# A nanobody against the mRNA interferase MazF

The target was the mRNA interferase MazF from an unclassified Candidatus Kentron.

Target sequence: MPSMTTYNFGDVVLVGFPFTDLQTTKKRPAVVISRKTYQQNRPDVILMAVTSRIRQPLATGEAMLKDWQVAGLARPSVLKPLIATLEQRRIVKVMGRLSVADMADLDVLIQTILGNSPHE

Starting nanobody, numbered sequentially along the chain: QVQLVESGGGLVQAGGSLRLSCTASGYSGSFSSMAWYRQAPGKERELVAAISVKLRTEYADSVKGRFTISRDNTKNTVSLQMDSLKPEDTAVYYCNARVYDARTGRRIDFWGQGTQVTVSS

Computed backbone of the complex, before any changes:
């Protein structure tokens, strides 16, 4: 059986991005949105981007993280509707975890973005 | 109009227990999260515990293992079981409920008026 590190929904992780201006050493925060059972059966994790570049008003699909300090982020930050599947080995470390209030907002945000609900 | 009403506060000796309850009225939907905050004299209001509509929970380090948050989504009720109470738990406890609209990014927080908890030695 393969043994793989798994992450919780709402974990804030630091990842190496292999693109954007062709520099692969840049590391960015992201939030884990895939469930553990997905991660146990694949070498991948599904992540939602976090950025400290905040523009008001927020666009559809963005959410301000109220409790960014508790989550281990250095600056006020926004969830963006940039979702990517990355290899688990690209995760550098766990920075923290979203507060329950912010995780609840993330749950609502995902439900709004993805078309798996009959309420479209 | 949304109203949050707390109950269950009072005076208790150290080591004792209390159960706080908060019911929301005037709202037919679900709150994305509900929480208990507390404020002691001369201190800032602090989070005690939070619970999402999906029952994910969070606790302040000072109350982990002693306090248990729960919610009843059908009644829009949140409760806080407080065991092994200490004098430093003395504070006004406030119920909070949040509605979040991801389409607009709007957040609305509703607050109760607070209930006093006093823990004597």
């Amino acid at each position: 059986m393969p043994s793989m590190t798994t992450y919780n929904f709402g974990d804030v992780v630091l990842v190496g991005f292999p693109f954007t201006d062709l520099q692969t050493t840049k590391k960015r925060p992201a939030v884990v949105i895939s469930r553990k059972t997905y991660q146990q059966n694949r070498p991948d994790v599904i992540l939602m981007a976090v950025t400290s570049r905040i523009r008001q008003p927020l666009a559809t699909g963005e959410a301000m993280l109220k409790d960014w300090q508790v989550a281990g982020l250095a600056r006020p930050s926004v969830l963006k509707p940039l979702i990517a599947t990355l290899e688990q080995r690209r995760i550098v470390k766990v920075m923290g975890r979203l507060s329950v209030a912010d995780m609840a907002d993330l749950d609502v945000l995902i439900q709004t973005i993805l078309g798996n609900s009959p309420h479209e | 109009q949304v109203q949050l009403v707390e109950s269950g506060g009072g005076l208790v000796q150290a080591g004792g227990s209390l159960r706080l309850s908060c019911t929301a009225s005037g709202y037919s939907g679900s709150f994305s999260s509900m929480a208990w905050y507390r404020q002691a004299p001369g201190k800032e209001r602090e989070l005690v515990a939070a619970i999402s509509v999906k029952l994910r929970t969070e606790y302040a380090d000072s109350v982990k293992g002693r306090f248990t948050i729960s919610r009843d989504n059908t009644k829009n009720t949140v409760s806080l079981q407080m065991d092994s109470l200490k004098p430093e738990d003395t504070a006004v406890y406030y119920c909070n409920a949040r509605v979040y609209d991801a389409r607009t990014g709007r957040r609305i927080d509703f607050w109760g008026q607070g209930t006093q908890v006093t823990v004597s030695s």

All structures and changes in binding described here were computed, not measured.

## The binder's CDR loops

The first candidate changed arginine 98 and alanine 102, both in CDR3, to tryptophan. The starting design, our initial baseline, had no reliable pose, so neither residue had assignable contacts. Predicted affinity was lowered. The variant had no convincing placement either, leaving the loss unexplained.

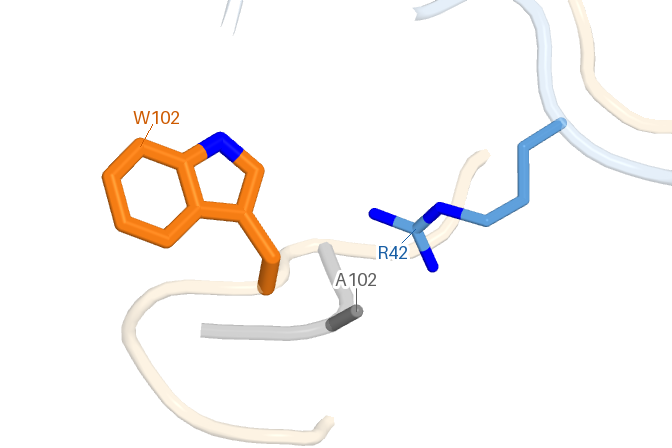
Alanine 102 to tryptophan near target Arg42, with the old binder laid onto the new pose; old side chains are gray, new ones orange and target residues blue. Only one of the repeated predictions is pictured each time, with dashes for its possible hydrogen bonds; a bond that most other predictions lack is treated as absent in the text.

Next came tyrosine 100 to tryptophan and alanine 102 to isoleucine, again at CDR3 positions without known partners. Modelled binding was worse. The added hydrophobic bulk brought no dependable pose.

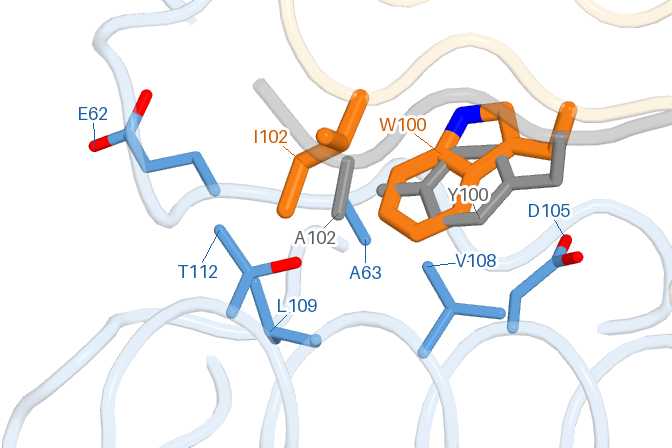
Tyrosine 100 to tryptophan and alanine 102 to isoleucine, with target Glu62, Ala63, Asp105, Val108, Leu109 and Thr112.

Another candidate combined serine 52 to glycine and lysine 54 to proline in CDR2 with tyrosine 100 to histidine, all without established contacts. Expected affinity moved downward, and the pose remained too uncertain to say why.

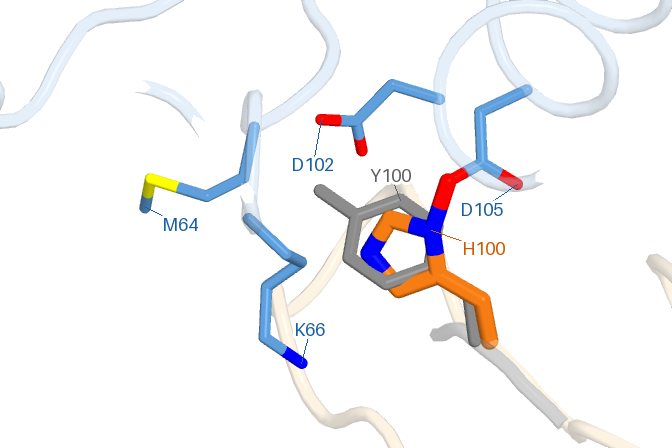
Tyrosine 100 to histidine near target Met64, Lys66, Asp102 and Asp105, with the old binder laid onto the new pose.

Serine 33 to tyrosine altered a CDR1 residue that likewise had no defined partner. Predicted affinity rose greatly, and this became the baseline. A credible pose appeared, with the ring against Val100 and Ala101 on a target helix. Tyrosine probably covered these nonpolar side chains as the small, polar serine could not.

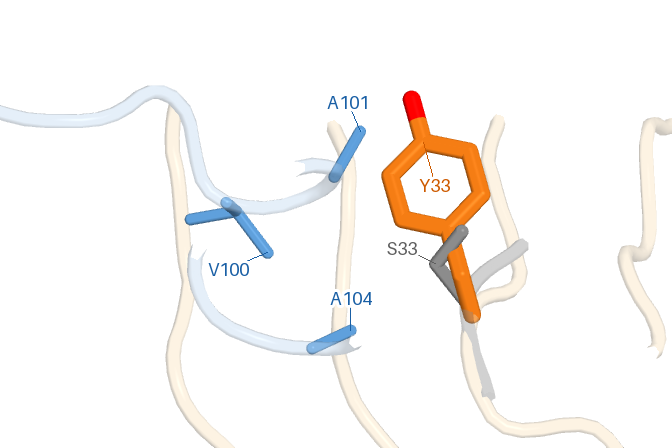
Serine 33 to tyrosine, with target Val100, Ala101 and Ala104.

## Along the target helix

Alanine 102 to glycine removed a methyl group that rested on target Val108 and Thr112. Computed binding was essentially unaffected, and the baseline stayed. Glycine only grazed those residues and target Gly61 and Leu109, suggesting that the methyl had contributed little.

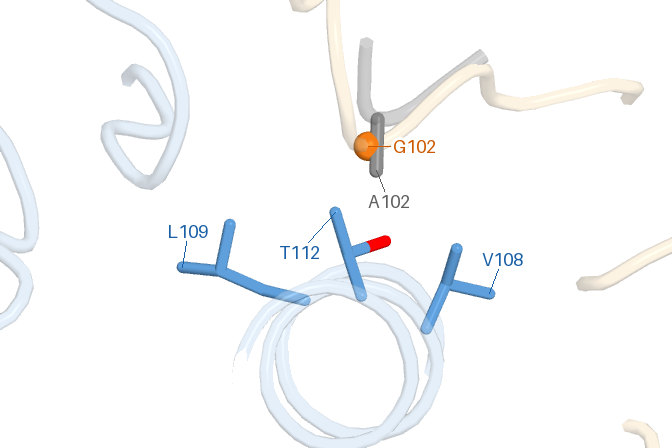
Alanine 102 to glycine, with target Val108, Leu109 and Thr112.

Tyrosine 33 to asparagine was paired with lysine 54 to proline. The tyrosine had covered target Val100 and Ala101, while the lysine lay against target Asp107. Predicted affinity fell steeply, and no reliable pose remained. Asparagine is a poor match for a nonpolar patch and proline could have distorted CDR2, but their effects were not separable.

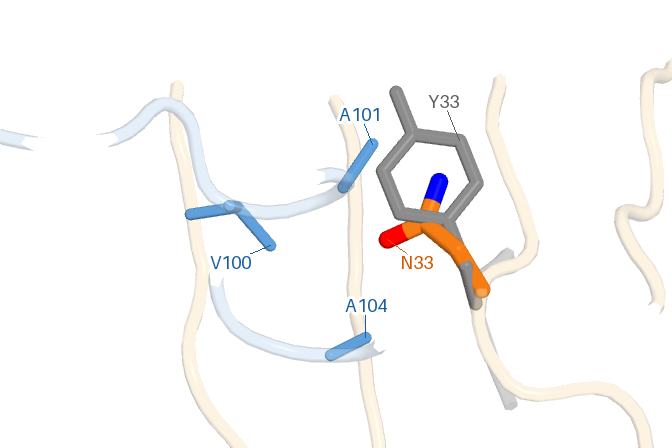
Tyrosine 33 to asparagine, with target Val100, Ala101 and Ala104.

The next replacements were serine 32 to threonine and alanine 50 to leucine. The serine had brushed target Ala104, Asp105 and Val108, and the alanine touched target Val100. Modelled affinity was neither raised nor lowered appreciably, so neither was kept. Threonine sat more firmly on the same three residues, and leucine also reached target Ala101. The binder's Tyr33, however, exchanged target Val100 for Ala104. Even with new CDR3 contacts to target Glu62 and Met64, the packing seemed rearranged more than improved.

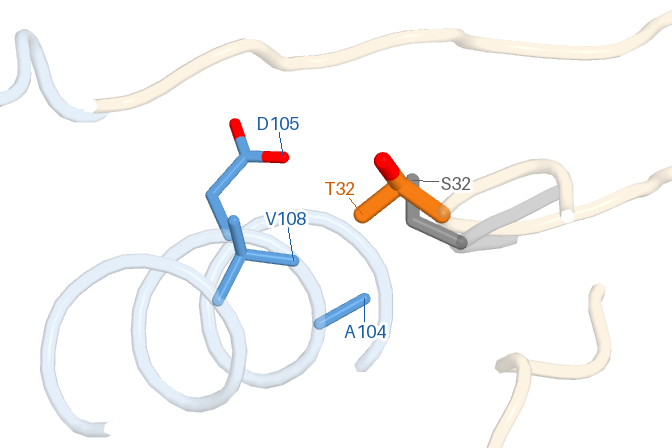
Serine 32 to threonine, with target Ala104, Asp105 and Val108.

Tyrosine 33 to valine and tyrosine 100 to lysine removed two rings, one from target Val100 and Ala101, the other from target Asp105 and Val108. Predicted binding was worse. Valine kept both partners, while lysine formed a salt bridge with target Asp105 but left Val108. The pose shifted, and the binder's Arg107 traded its hydrogen bond to the target Met64 backbone for salt bridges with target Asp67 and Asp102. The new charge pairs apparently did not repay the lost nonpolar coverage.

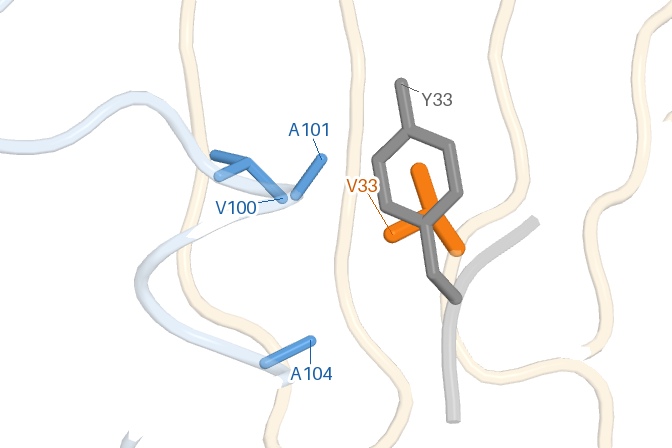
Tyrosine 33 to valine, with target Val100, Ala101 and Ala104.

## The CDR2 side of the interface

Serine 52 to leucine came with arginine 56 to tyrosine. The serine had sat against target Ala104; the arginine lay on target Phe9 and Met103 and formed a salt bridge with Asp107. Expected affinity moved sharply downward, and the pose became unreliable. Tyrosine could not supply the positive charge, and leucine may have crowded the helix.

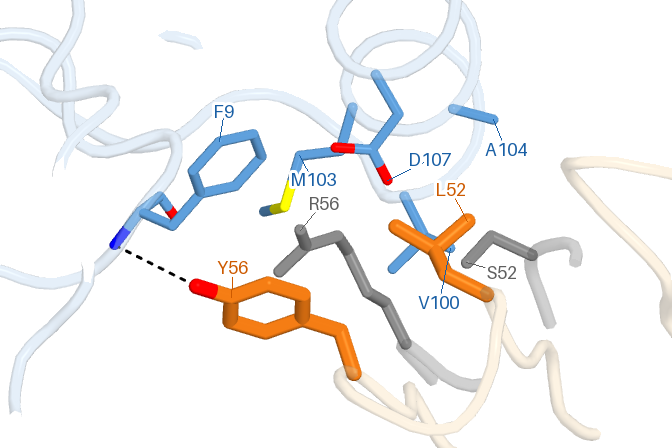
Serine 52 to leucine and arginine 56 to tyrosine, with target Phe9, Val100, Met103, Ala104 and Asp107.

Serine 32 to methionine lengthened a residue in light contact with the target helix, while arginine 56 to valine shortened the partner of target Phe9, Met103 and Asp107. Predicted affinity was greatly lowered, with no trustworthy pose. This again suggested a need for arginine's reach and charge, although methionine may have shared the blame.

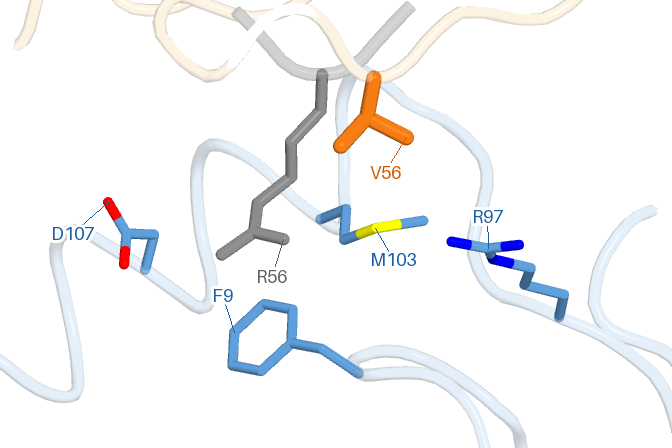
Arginine 56 to valine, with target Phe9, Arg97, Met103 and Asp107.

Alanine 50 to tryptophan, on its own, enlarged a side chain touching target Val100. Computed binding was far worse, and the binder could no longer be placed with confidence. Since leucine had fitted here, the space probably allowed moderate growth but not an indole ring.

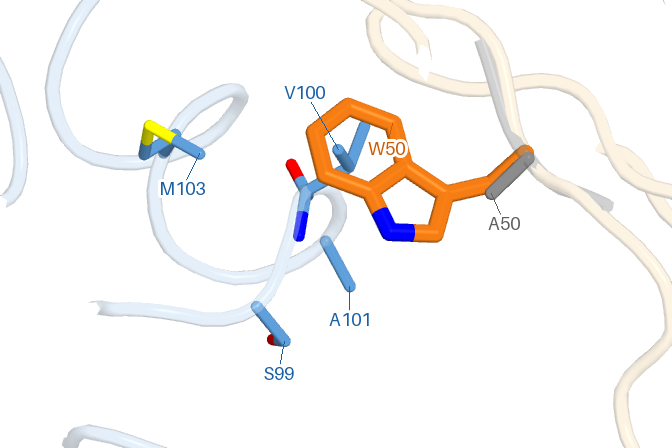
Alanine 50 to tryptophan near target Ser99, Val100, Ala101 and Met103, with the variant laid onto the earlier pose.

## Around CDR3 and the target loop

One candidate combined valine 99 to threonine, tyrosine 100 to leucine and arginine 103 to tyrosine. The valine had no steady partner, the tyrosine lay on target Asp105 and Val108, and the arginine skimmed target Thr60. Predicted affinity moved upward, and all three entered the baseline.

Threonine just reached target Val108, while leucine kept the old contacts and added target Ala63 and Leu109. The binder's new Tyr103 packed against target Thr60 and Thr112 and hydrogen-bonded to Thr60 through its backbone. The binder's Ala102 also gained a backbone-to-backbone hydrogen bond with target Gly61. CDR3 seemed better seated between helix and loop, though no single replacement could be credited.

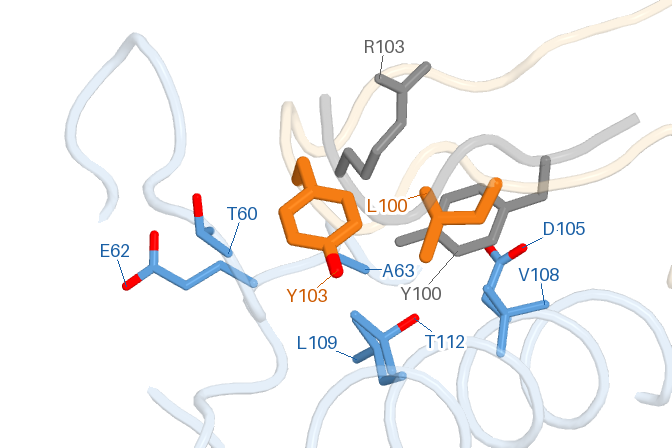
Tyrosine 100 to leucine and arginine 103 to tyrosine, with target Thr60, Glu62, Ala63, Asp105, Val108, Leu109 and Thr112.

Valine 53 to alanine accompanied alanine 102 to glycine. The valine had no steady target contact; the alanine touched target Thr112 and bonded to the Gly61 backbone. Modelled affinity was raised, and this became the baseline. The binder's Ala53 also lacked a steady partner, and glycine kept the hydrogen bond but lost the packing. The contacts did not explain the gain, particularly as glycine alone had made little difference earlier.

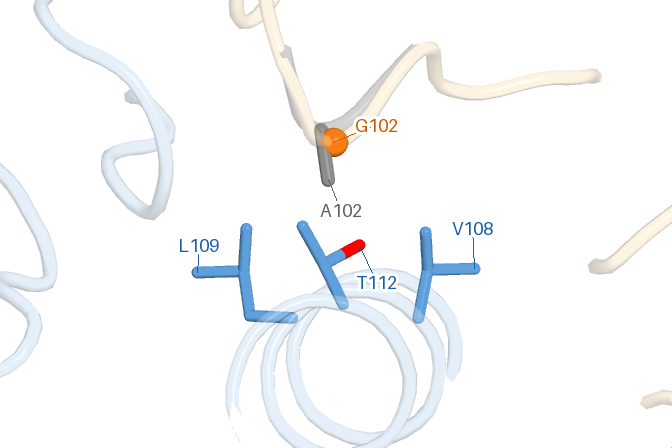
Alanine 102 to glycine, with target Val108, Leu109 and Thr112.

Lysine 54 to proline and arginine 56 to tyrosine were then combined with leucine 100 to tyrosine. Both basic residues had contacted target Asp107, the arginine also touching Phe9 and Met103, while leucine spanned target Ala63, Asp105, Val108 and Leu109. Predicted binding was much worse, and the pose dissolved into uncertainty. Earlier baselines had docked with tyrosine at binder position 100, so the CDR2 replacements were the likelier cause.

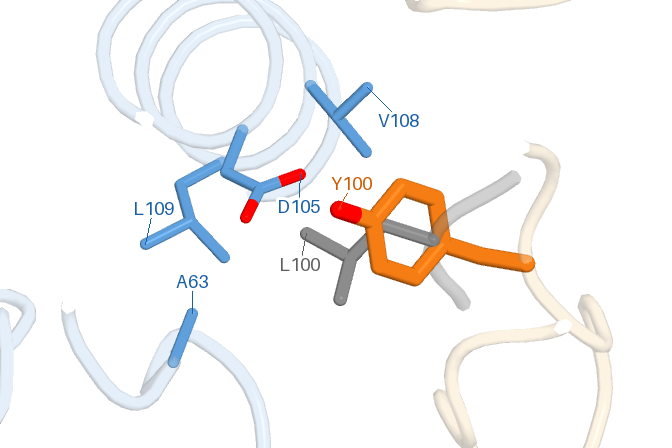
Leucine 100 to tyrosine near target Ala63, Asp105, Val108 and Leu109, with the variant laid onto the earlier pose.

Leucine 100 to phenylalanine and glycine 102 to alanine altered the residue covering that same four-residue patch and the one bonded to target Gly61. Expected affinity hardly moved, and the baseline stood. Phenylalanine kept all four partners, and alanine retained the hydrogen bond while touching target Leu109 and Thr112. The binder's Tyr33 lost contact with target Ala104. The patch appeared to accept either hydrophobic side chain.

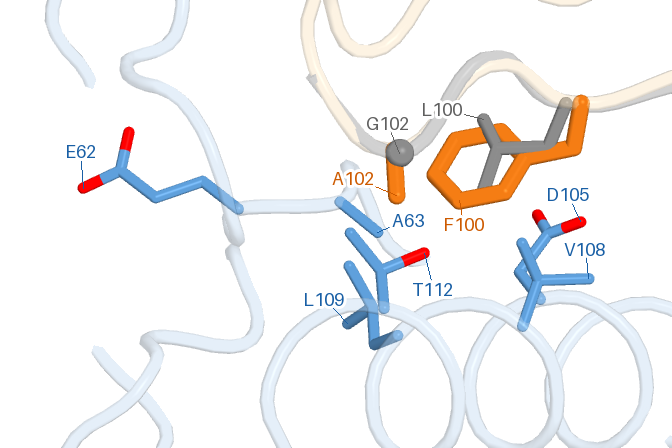
Leucine 100 to phenylalanine and glycine 102 to alanine, with target Glu62, Ala63, Asp105, Val108, Leu109 and Thr112.

## The interface as a whole

The best design carried Tyr33, Ala53, Thr99, Leu100, Gly102 and Tyr103. It was predicted to bind far better than the start, with moderate confidence in its interface.

Final sequence: QVQLVESGGGLVQAGGSLRLSCTASGYSGSFSYMAWYRQAPGKERELVAAISAKLRTEYADSVKGRFTISRDNTKNTVSLQMDSLKPEDTAVYYCNARTLDGYTGRRIDFWGQGTQVTVSS

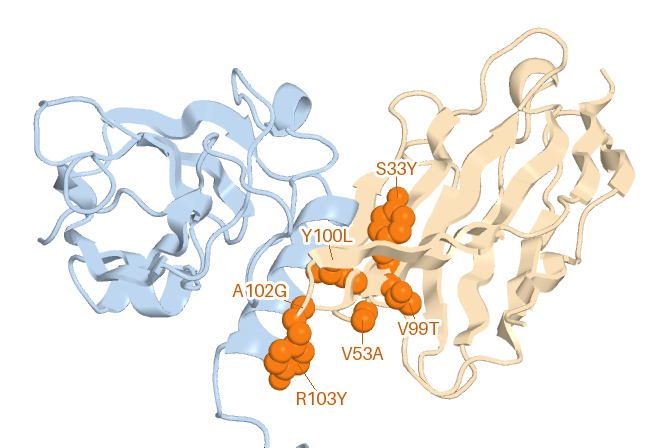
The final complex, with the target pale blue, the binder pale orange and side chains differing from the start as orange spheres.

The predictions favored covering the target helix's nonpolar surface at two places. Tyrosine at binder position 33, the only replacement to bring a gain on its own, covered target Val100, Ala101 and Ala104. Leucine or phenylalanine at binder position 100 suited the patch around target Ala63, Val108 and Leu109.

Beside these, the models favored keeping the binder's Lys54 and Arg56 at target Asp107, although neither was tested alone. The binder's Arg107 also paired with target Asp105 and bonded to the Met64 backbone. Glycine or alanine at binder position 102, followed by tyrosine at 103, suited backbone hydrogen bonding to target Gly61 and Thr60.

The predictions argued against tryptophan at binder position 50 and, less cleanly, against removing CDR2's positive charges or exchanging hydrophobic coverage for polar side chains, even when these brought extra salt bridges.